Scientist: The target is an actinomycete acetone carboxylase, possibly just one domain, and the binder is a nanobody, numbered sequentially along its chain.

Target: MVEELAVQCSAKGCRAAAAWALEWNNPKLHAPDYRKTWLACDQHRETLGTFLELRGFLREVTEFHPTP

Starting nanobody: QVKLQESGGGLVQPGGSLRLSCASSVPVFTFGYLGWYRQAPGKQRELVAGIDSGRRTLYADSVKGRFTISRDDAKNTVFLQMNSLTTEDTAVYYCNAATMKNDRMDEYWGQGTQVTVSS

In silico complex, binder last:
Amino acid sequence: MVEELAVQCSAKGCRAAAAWALEWNNPKLHAPDYRKTWLACDQHRETLGTFLELRGFLREVTEFHPTP
Amino acid sequence: QVKLQESGGGLVQPGGSLRLSCASSVPVFTFGYLGWYRQAPGKQRELVAGIDSGRRTLYADSVKGRFTISRDDAKNTVFLQMNSLTTEDTAVYYCNAATMKNDRMDEYWGQGTQVTVSS
């Protein structure tokens, strides 16, 4: 039996629980109001955020609290 | 296998300059992001500077105006020019590269190069 864990960090190979949500948009691919979400653990919040911000993709960073 | 190798660290006096290099085993244009982080003893690793494939840059507030990141795609190398160094810049400096694959971030790190600012 496998439970789907949709709340893991978006860094490849990271299995840590997410604590942050990074909302982003690639202007060359997405409509201006479209949003994608990366989830980040505390360890990867800065590197995931910097990756998105430098490319002009980052729109919002919020605390993420997974629901039971 | 992606390998990143830093060089150019060393001992320098306050007010001095160093130029760090990071050589990549694969073409650097394949990464969406290249950057430098640093970690001083007993402190968390922190962003220093980043550069994307379109050459937009980002700097930590503590290094703005003193440090410059650049890249040379022909040499597969990213650089960090560090000027007006202070003892607070003493740290191990790490090269970081990242790309997006399958809707996740793949990232790679070098082993680090020591920078020591001391009179």

How does it sit?

Colleague: Every structure and binding outcome here is a computed prediction, not a measurement. The nanobody's CDR1, CDR2 and framework cover a target helix bearing Thr47, Thr50, Phe51 and Leu54. CDR3 reaches the target's Cys9 to Lys12 loop and the strand residues Trp24, Lys36 and Trp38.

Scientist: Is the predicted effect of D103L, in CDR3, positive, negative or null?

Colleague: Negative. Asp103 forms a salt bridge with the target's Lys36 and a backbone hydrogen bond to its Trp38. Leucine cannot pair with lysine, and this candidate has no reliable pose.

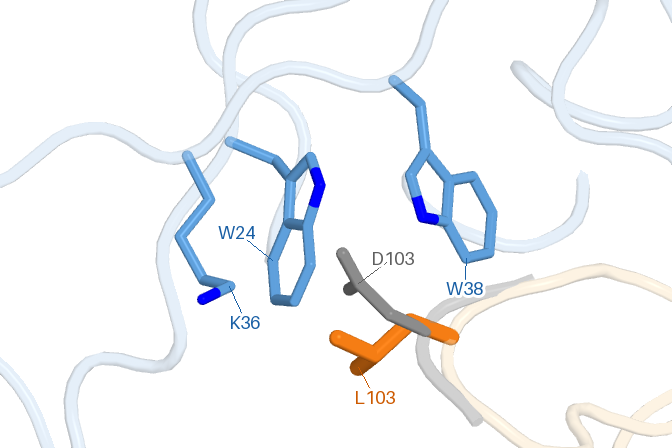
D103L near the target's Trp24, Lys36 and Trp38, with old side chains gray, new ones orange and target residues blue. The close-ups each come from a single predicted structure, whose polar contacts are dashed; the text follows the consensus of the predictions, so the two can differ.

Scientist: Does M100E, also in CDR3, reduce predicted binding?

Colleague: No, binding holds. Met100 lies against the target's Trp24, Trp38 and Phe51. Glutamate keeps the last two, and the binder's Asp103 gains a hydrogen bond to Trp38, perhaps compensating. The parent stays.

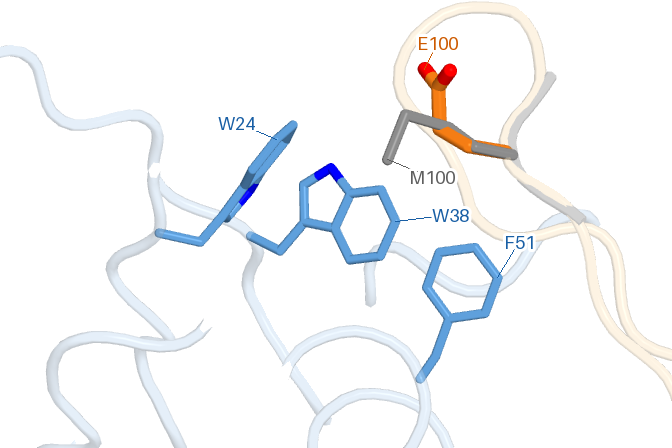
M100E with the target's Trp24, Trp38 and Phe51.

Scientist: Is R56K, in CDR2, a predicted improvement or regression?

Colleague: Neither, so it is not kept. Arg56 hydrogen-bonds to the backbone of the target's Leu54, while lysine only grazes that residue. The bond seems dispensable.

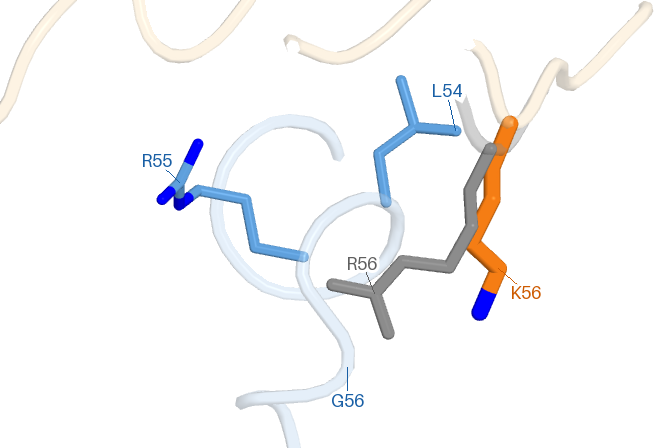
R56K with the target's Leu54, Arg55 and Gly56.

Scientist: Is D103F expected to bind more poorly than the parent?

Colleague: Yes, and no dependable pose emerges. Like leucine, phenylalanine gives up the charge that pairs with the target's Lys36, and nearby tryptophans apparently offer no substitute.

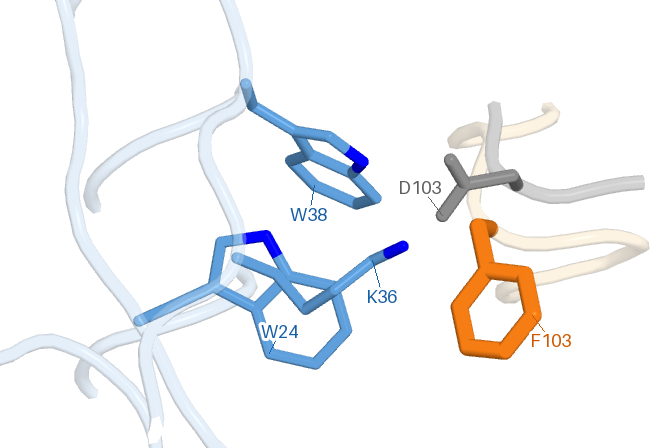
D103F with the target's Trp24, Lys36 and Trp38.

Scientist: After G32D in CDR1, with R104S and E107L in CDR3, does predicted binding go down?

Colleague: Yes, it goes down. In the parent, Gly32 skims the target's Phe51 and Arg55, Arg104 hydrogen-bonds to the backbone of its Cys9 and Ala11, and Glu107 bonds to its His44. The candidate has no trustworthy pose, and no single mutation can be blamed.

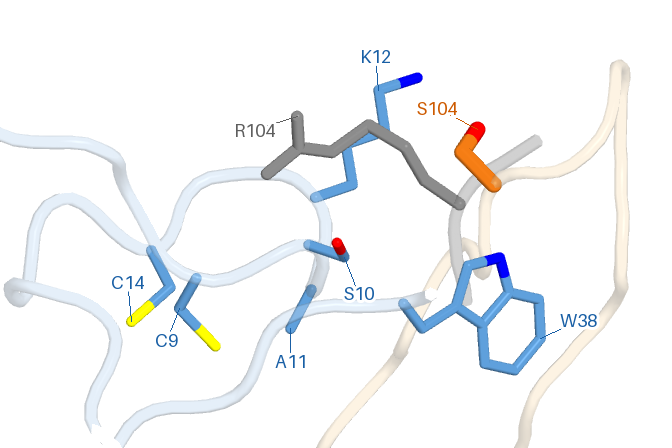
R104S with the target's Cys9, Ser10, Ala11 and Lys12.

Scientist: How does Y33V, in CDR1, alter modelled recognition?

Colleague: Recognition improves, and this becomes the parent. Tyrosine rests on the target's Thr50, Phe51 and Leu54, whereas valine trades Thr50 for Arg55. A compact, branched side chain probably fits this stretch of helix better.

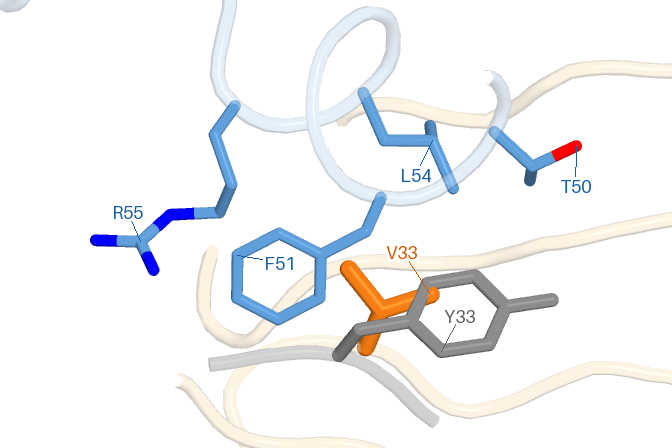
Y33V with the target's Thr50, Phe51, Leu54 and Arg55.

Scientist: What is the expected effect of F29T, also in CDR1?

Colleague: Null. Neither residue makes lasting contact with the target, so the parent keeps Phe29.

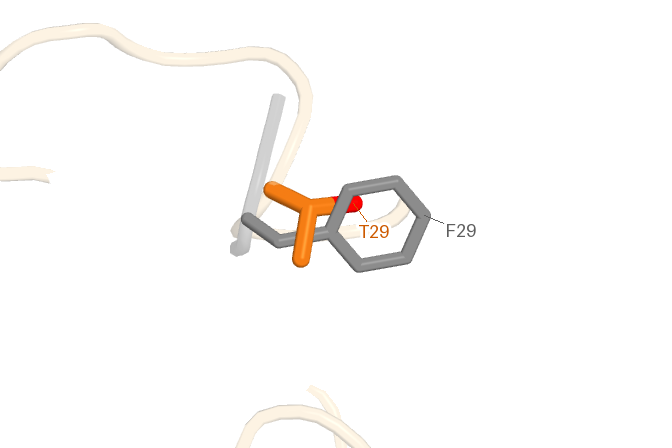
F29T, with no target residue near enough to draw.

Scientist: Do R104M, M105N and E107S together reduce predicted binding?

Colleague: Yes, sharply, leaving no reliable pose. The parent's Met105 makes backbone hydrogen bonds with the target's Ser10 and Lys12, and nestles among its Trp38, Thr47, Leu48 and Phe51. Polar asparagine probably suits that largely hydrophobic site badly, but the hydrogen-bonding side chains of Arg104 and Glu107 change too.

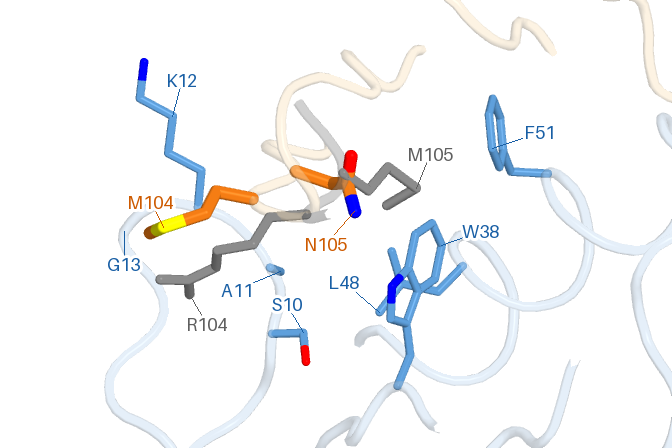
M105N and R104M with the target's Ser10, Lys12, Trp38, Leu48 and Phe51.

Scientist: Is L58M, in CDR2, a modelled improvement or regression?

Colleague: It performs on par. Both hydrophobic side chains lean on the target's Glu53 and Leu54, and Leu58 stays.

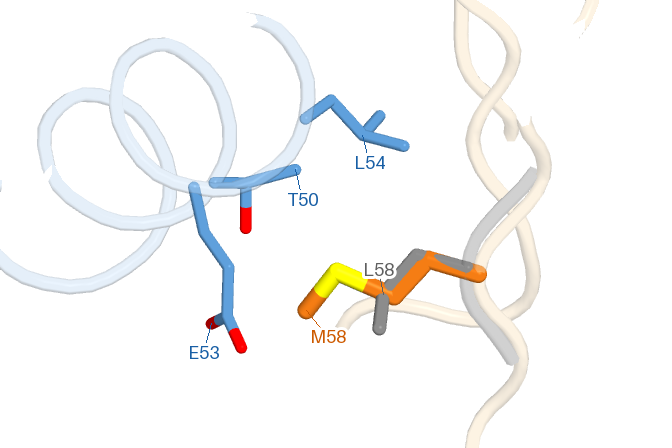
L58M with the target's Thr50, Glu53 and Leu54.

Scientist: Is a candidate with G32D, M100E and the CDR3 mutation D106E predicted to be a poorer binder?

Colleague: No, a better one, and all three carry forward. Unlike glycine, Asp32 settles against the target's Phe51 and Arg55, forming a salt bridge with the arginine. Glu100 keeps the target's Trp38 and Phe51 but loses Trp24 and Phe57, and Glu106 preserves the salt bridge to its Lys12. The new charge pair is a plausible cause, though nothing isolates it.

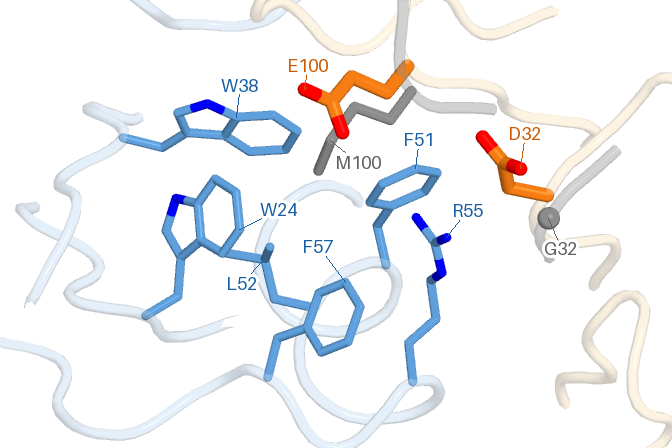
M100E and G32D with the target's Trp24, Trp38, Phe51 and Arg55.

Scientist: With D52T and L58N in CDR2, plus D103G, does expected binding fall?

Colleague: Yes, it falls. Thr52 still meets the target's Leu54, but Asn58 only brushes Glu53, which leucine rested against, and the binder's Val33 loses Leu54. Gly103 bonds to the target's Trp38 through its backbone but has no salt bridge to Lys36. That fits the earlier losses at 103, without proving the cause.

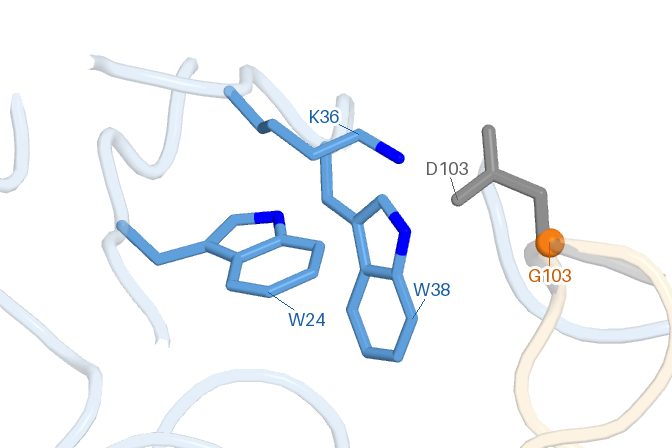
D103G with the target's Trp24, Lys36 and Trp38.

Scientist: How do V33A, M105P and E107Q alter predicted recognition?

Colleague: It worsens greatly. Ala33 keeps only the target's Phe51, losing Leu54 and Arg55. Pro105 loses the target's Thr47 and Phe51 and, lacking an amide hydrogen, retains only the backbone bond with Lys12. Gln107 bonds to the target's Thr47 but no longer His44. These losses may add up.

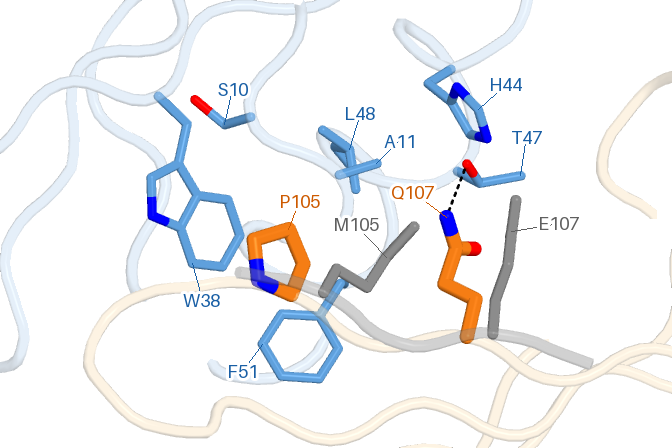
M105P and E107Q with the target's Ser10, Trp38, His44, Thr47 and Phe51.

Scientist: Is the computed effect of T99V, in CDR3, positive, negative or null?

Colleague: Null, and it is dropped. These similarly shaped residues both hardly reach the target's Phe51, so the hydroxyl seems unimportant.

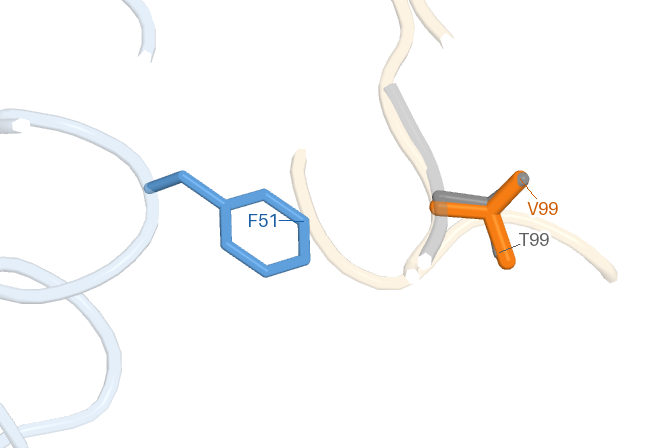
T99V with the target's Phe51.

Scientist: Do D32N, A98L in CDR3, and R104M reduce modelled binding?

Colleague: Yes, they reduce it. Neutral Asn32 stays in place but loses the salt bridge to the target's Arg55. Leu98 touches the target's Phe51, as alanine already does. Met104 keeps the target's Lys12 but loses Ser10 and the bond to Cys9's backbone. The lost polar contacts are likely contributors.

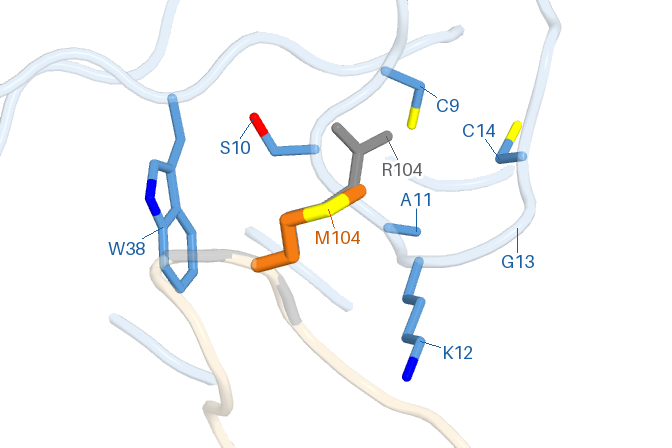
R104M with the target's Cys9, Ser10 and Lys12.

Scientist: Is D52S a predicted improvement or regression over the parent?

Colleague: An improvement, and the new parent. Serine touches the target's Leu54, as aspartate does. Elsewhere, the binder's Leu58 shifts from Glu53 to Leu54, and its Glu100 gains a salt bridge with the target's Arg55. A small, uncharged residue may sit more easily beside leucine and let the loops settle.

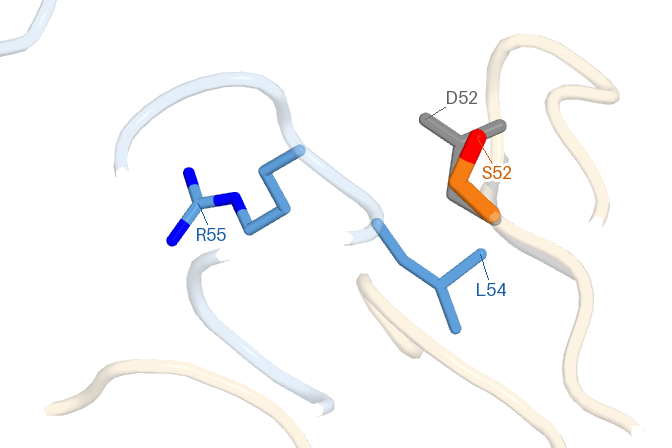
D52S with the target's Leu54 and Arg55.

Scientist: Is the candidate with L58N, A98W and R104E expected to bind more poorly?

Colleague: Yes, far more poorly, with no credible pose. Asparagine replaces a hydrophobic contact with the target's Leu54, tryptophan may crowd its Phe51, and glutamate cannot donate arginine's hydrogen bond to the Cys9 backbone. Any of these could matter.

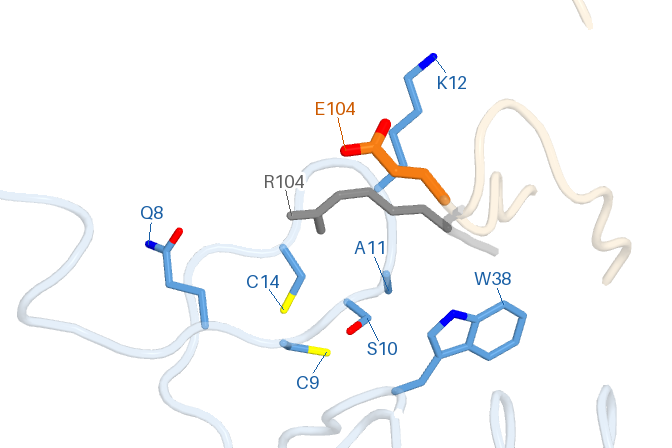
R104E with the target's Cys9, Ser10 and Lys12.

Scientist: After V33L, does predicted binding drop?

Colleague: Yes, steeply. Leucine touches the target's Thr50, Phe51 and Leu54, as tyrosine did, and loses valine's contact with Arg55. That suggests a tight size limit, although the contacts alone do not explain so large a drop.

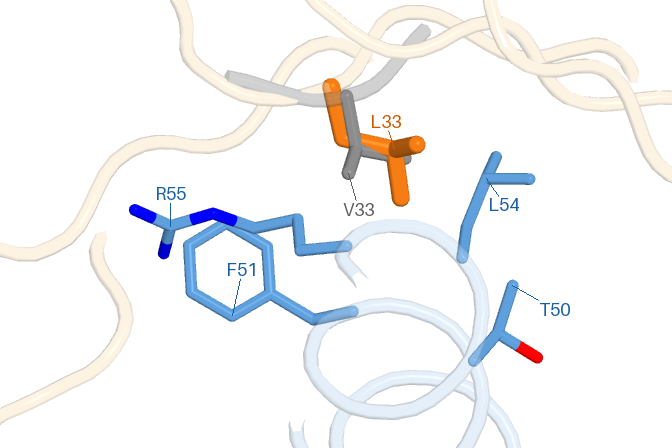
V33L with the target's Thr50, Phe51, Leu54 and Arg55.

Scientist: How do D32W, V33I and R104M change modelled recognition?

Colleague: It becomes much worse. Trp32 lies against the target's Phe51 and Arg55 without a salt bridge, Ile33 loses Arg55, and Met104 loses the bond to the target's Cys9. Hydrophobic bulk apparently does not replace those contacts, though the individual costs are unknown.

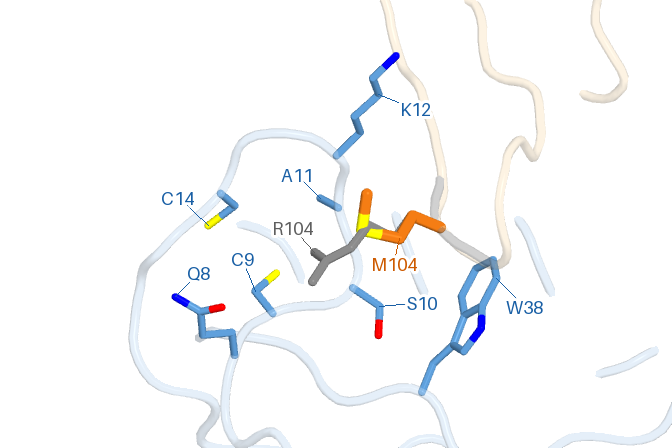
R104M with the target's Cys9, Ser10, Ala11 and Lys12.

Scientist: What is the predicted effect of S52F?

Colleague: Negative, so Ser52 stays. Phenylalanine touches the target's Arg55 as well as Leu54, so added contact does not explain the result. The ring may crowd the helix.

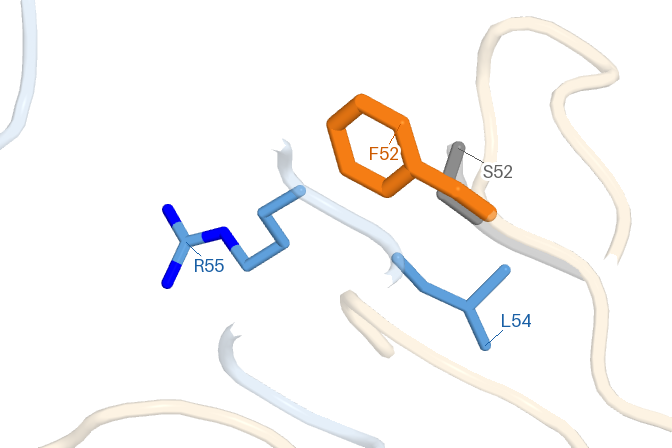
S52F with the target's Leu54 and Arg55.

Scientist: Which design is best overall?

Colleague: The one carrying G32D, Y33V, D52S, M100E and D106E. It is predicted to bind far better than the start, with a confidently modelled interface.

Final nanobody: QVKLQESGGGLVQPGGSLRLSCASSVPVFTFDVLGWYRQAPGKQRELVAGISSGRRTLYADSVKGRFTISRDDAKNTVFLQMNSLTTEDTAVYYCNAATEKNDRMEEYWGQGTQVTVSS

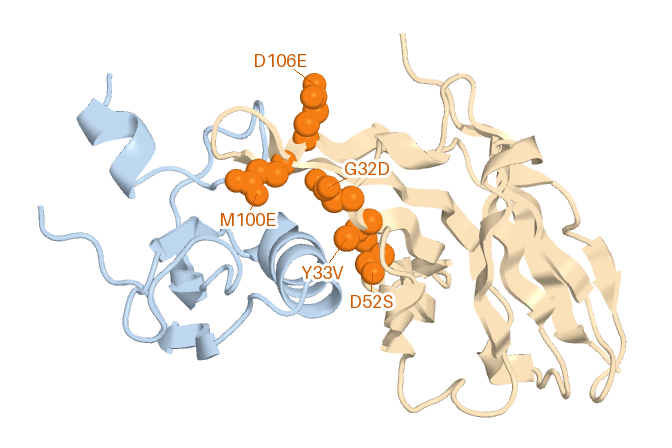
The final complex, with the target pale blue, the binder pale orange and side chains that differ from the start as orange spheres.

Scientist: What does this target want from a binder?

Colleague: The predictions favor compact side chains against its Phe51 and Leu54, namely the binder's Val33, Ser52 and Ala98. They favor acids facing its positive charges: Asp32 and Glu100 at Arg55, Asp103 at Lys36, and Glu106 at Lys12. The best design also keeps hydrophobic Met105 among the target's Trp38, Leu48 and Phe51, with Arg104 and Glu107 hydrogen-bonding to Cys9 and His44, though these three change only in combinations.

Binder positions 29, 56, 58 and 99 tolerate the single mutations tried. The predictions argue against residues larger than valine at 33, a bulky ring at 52, and giving up the acid at 103.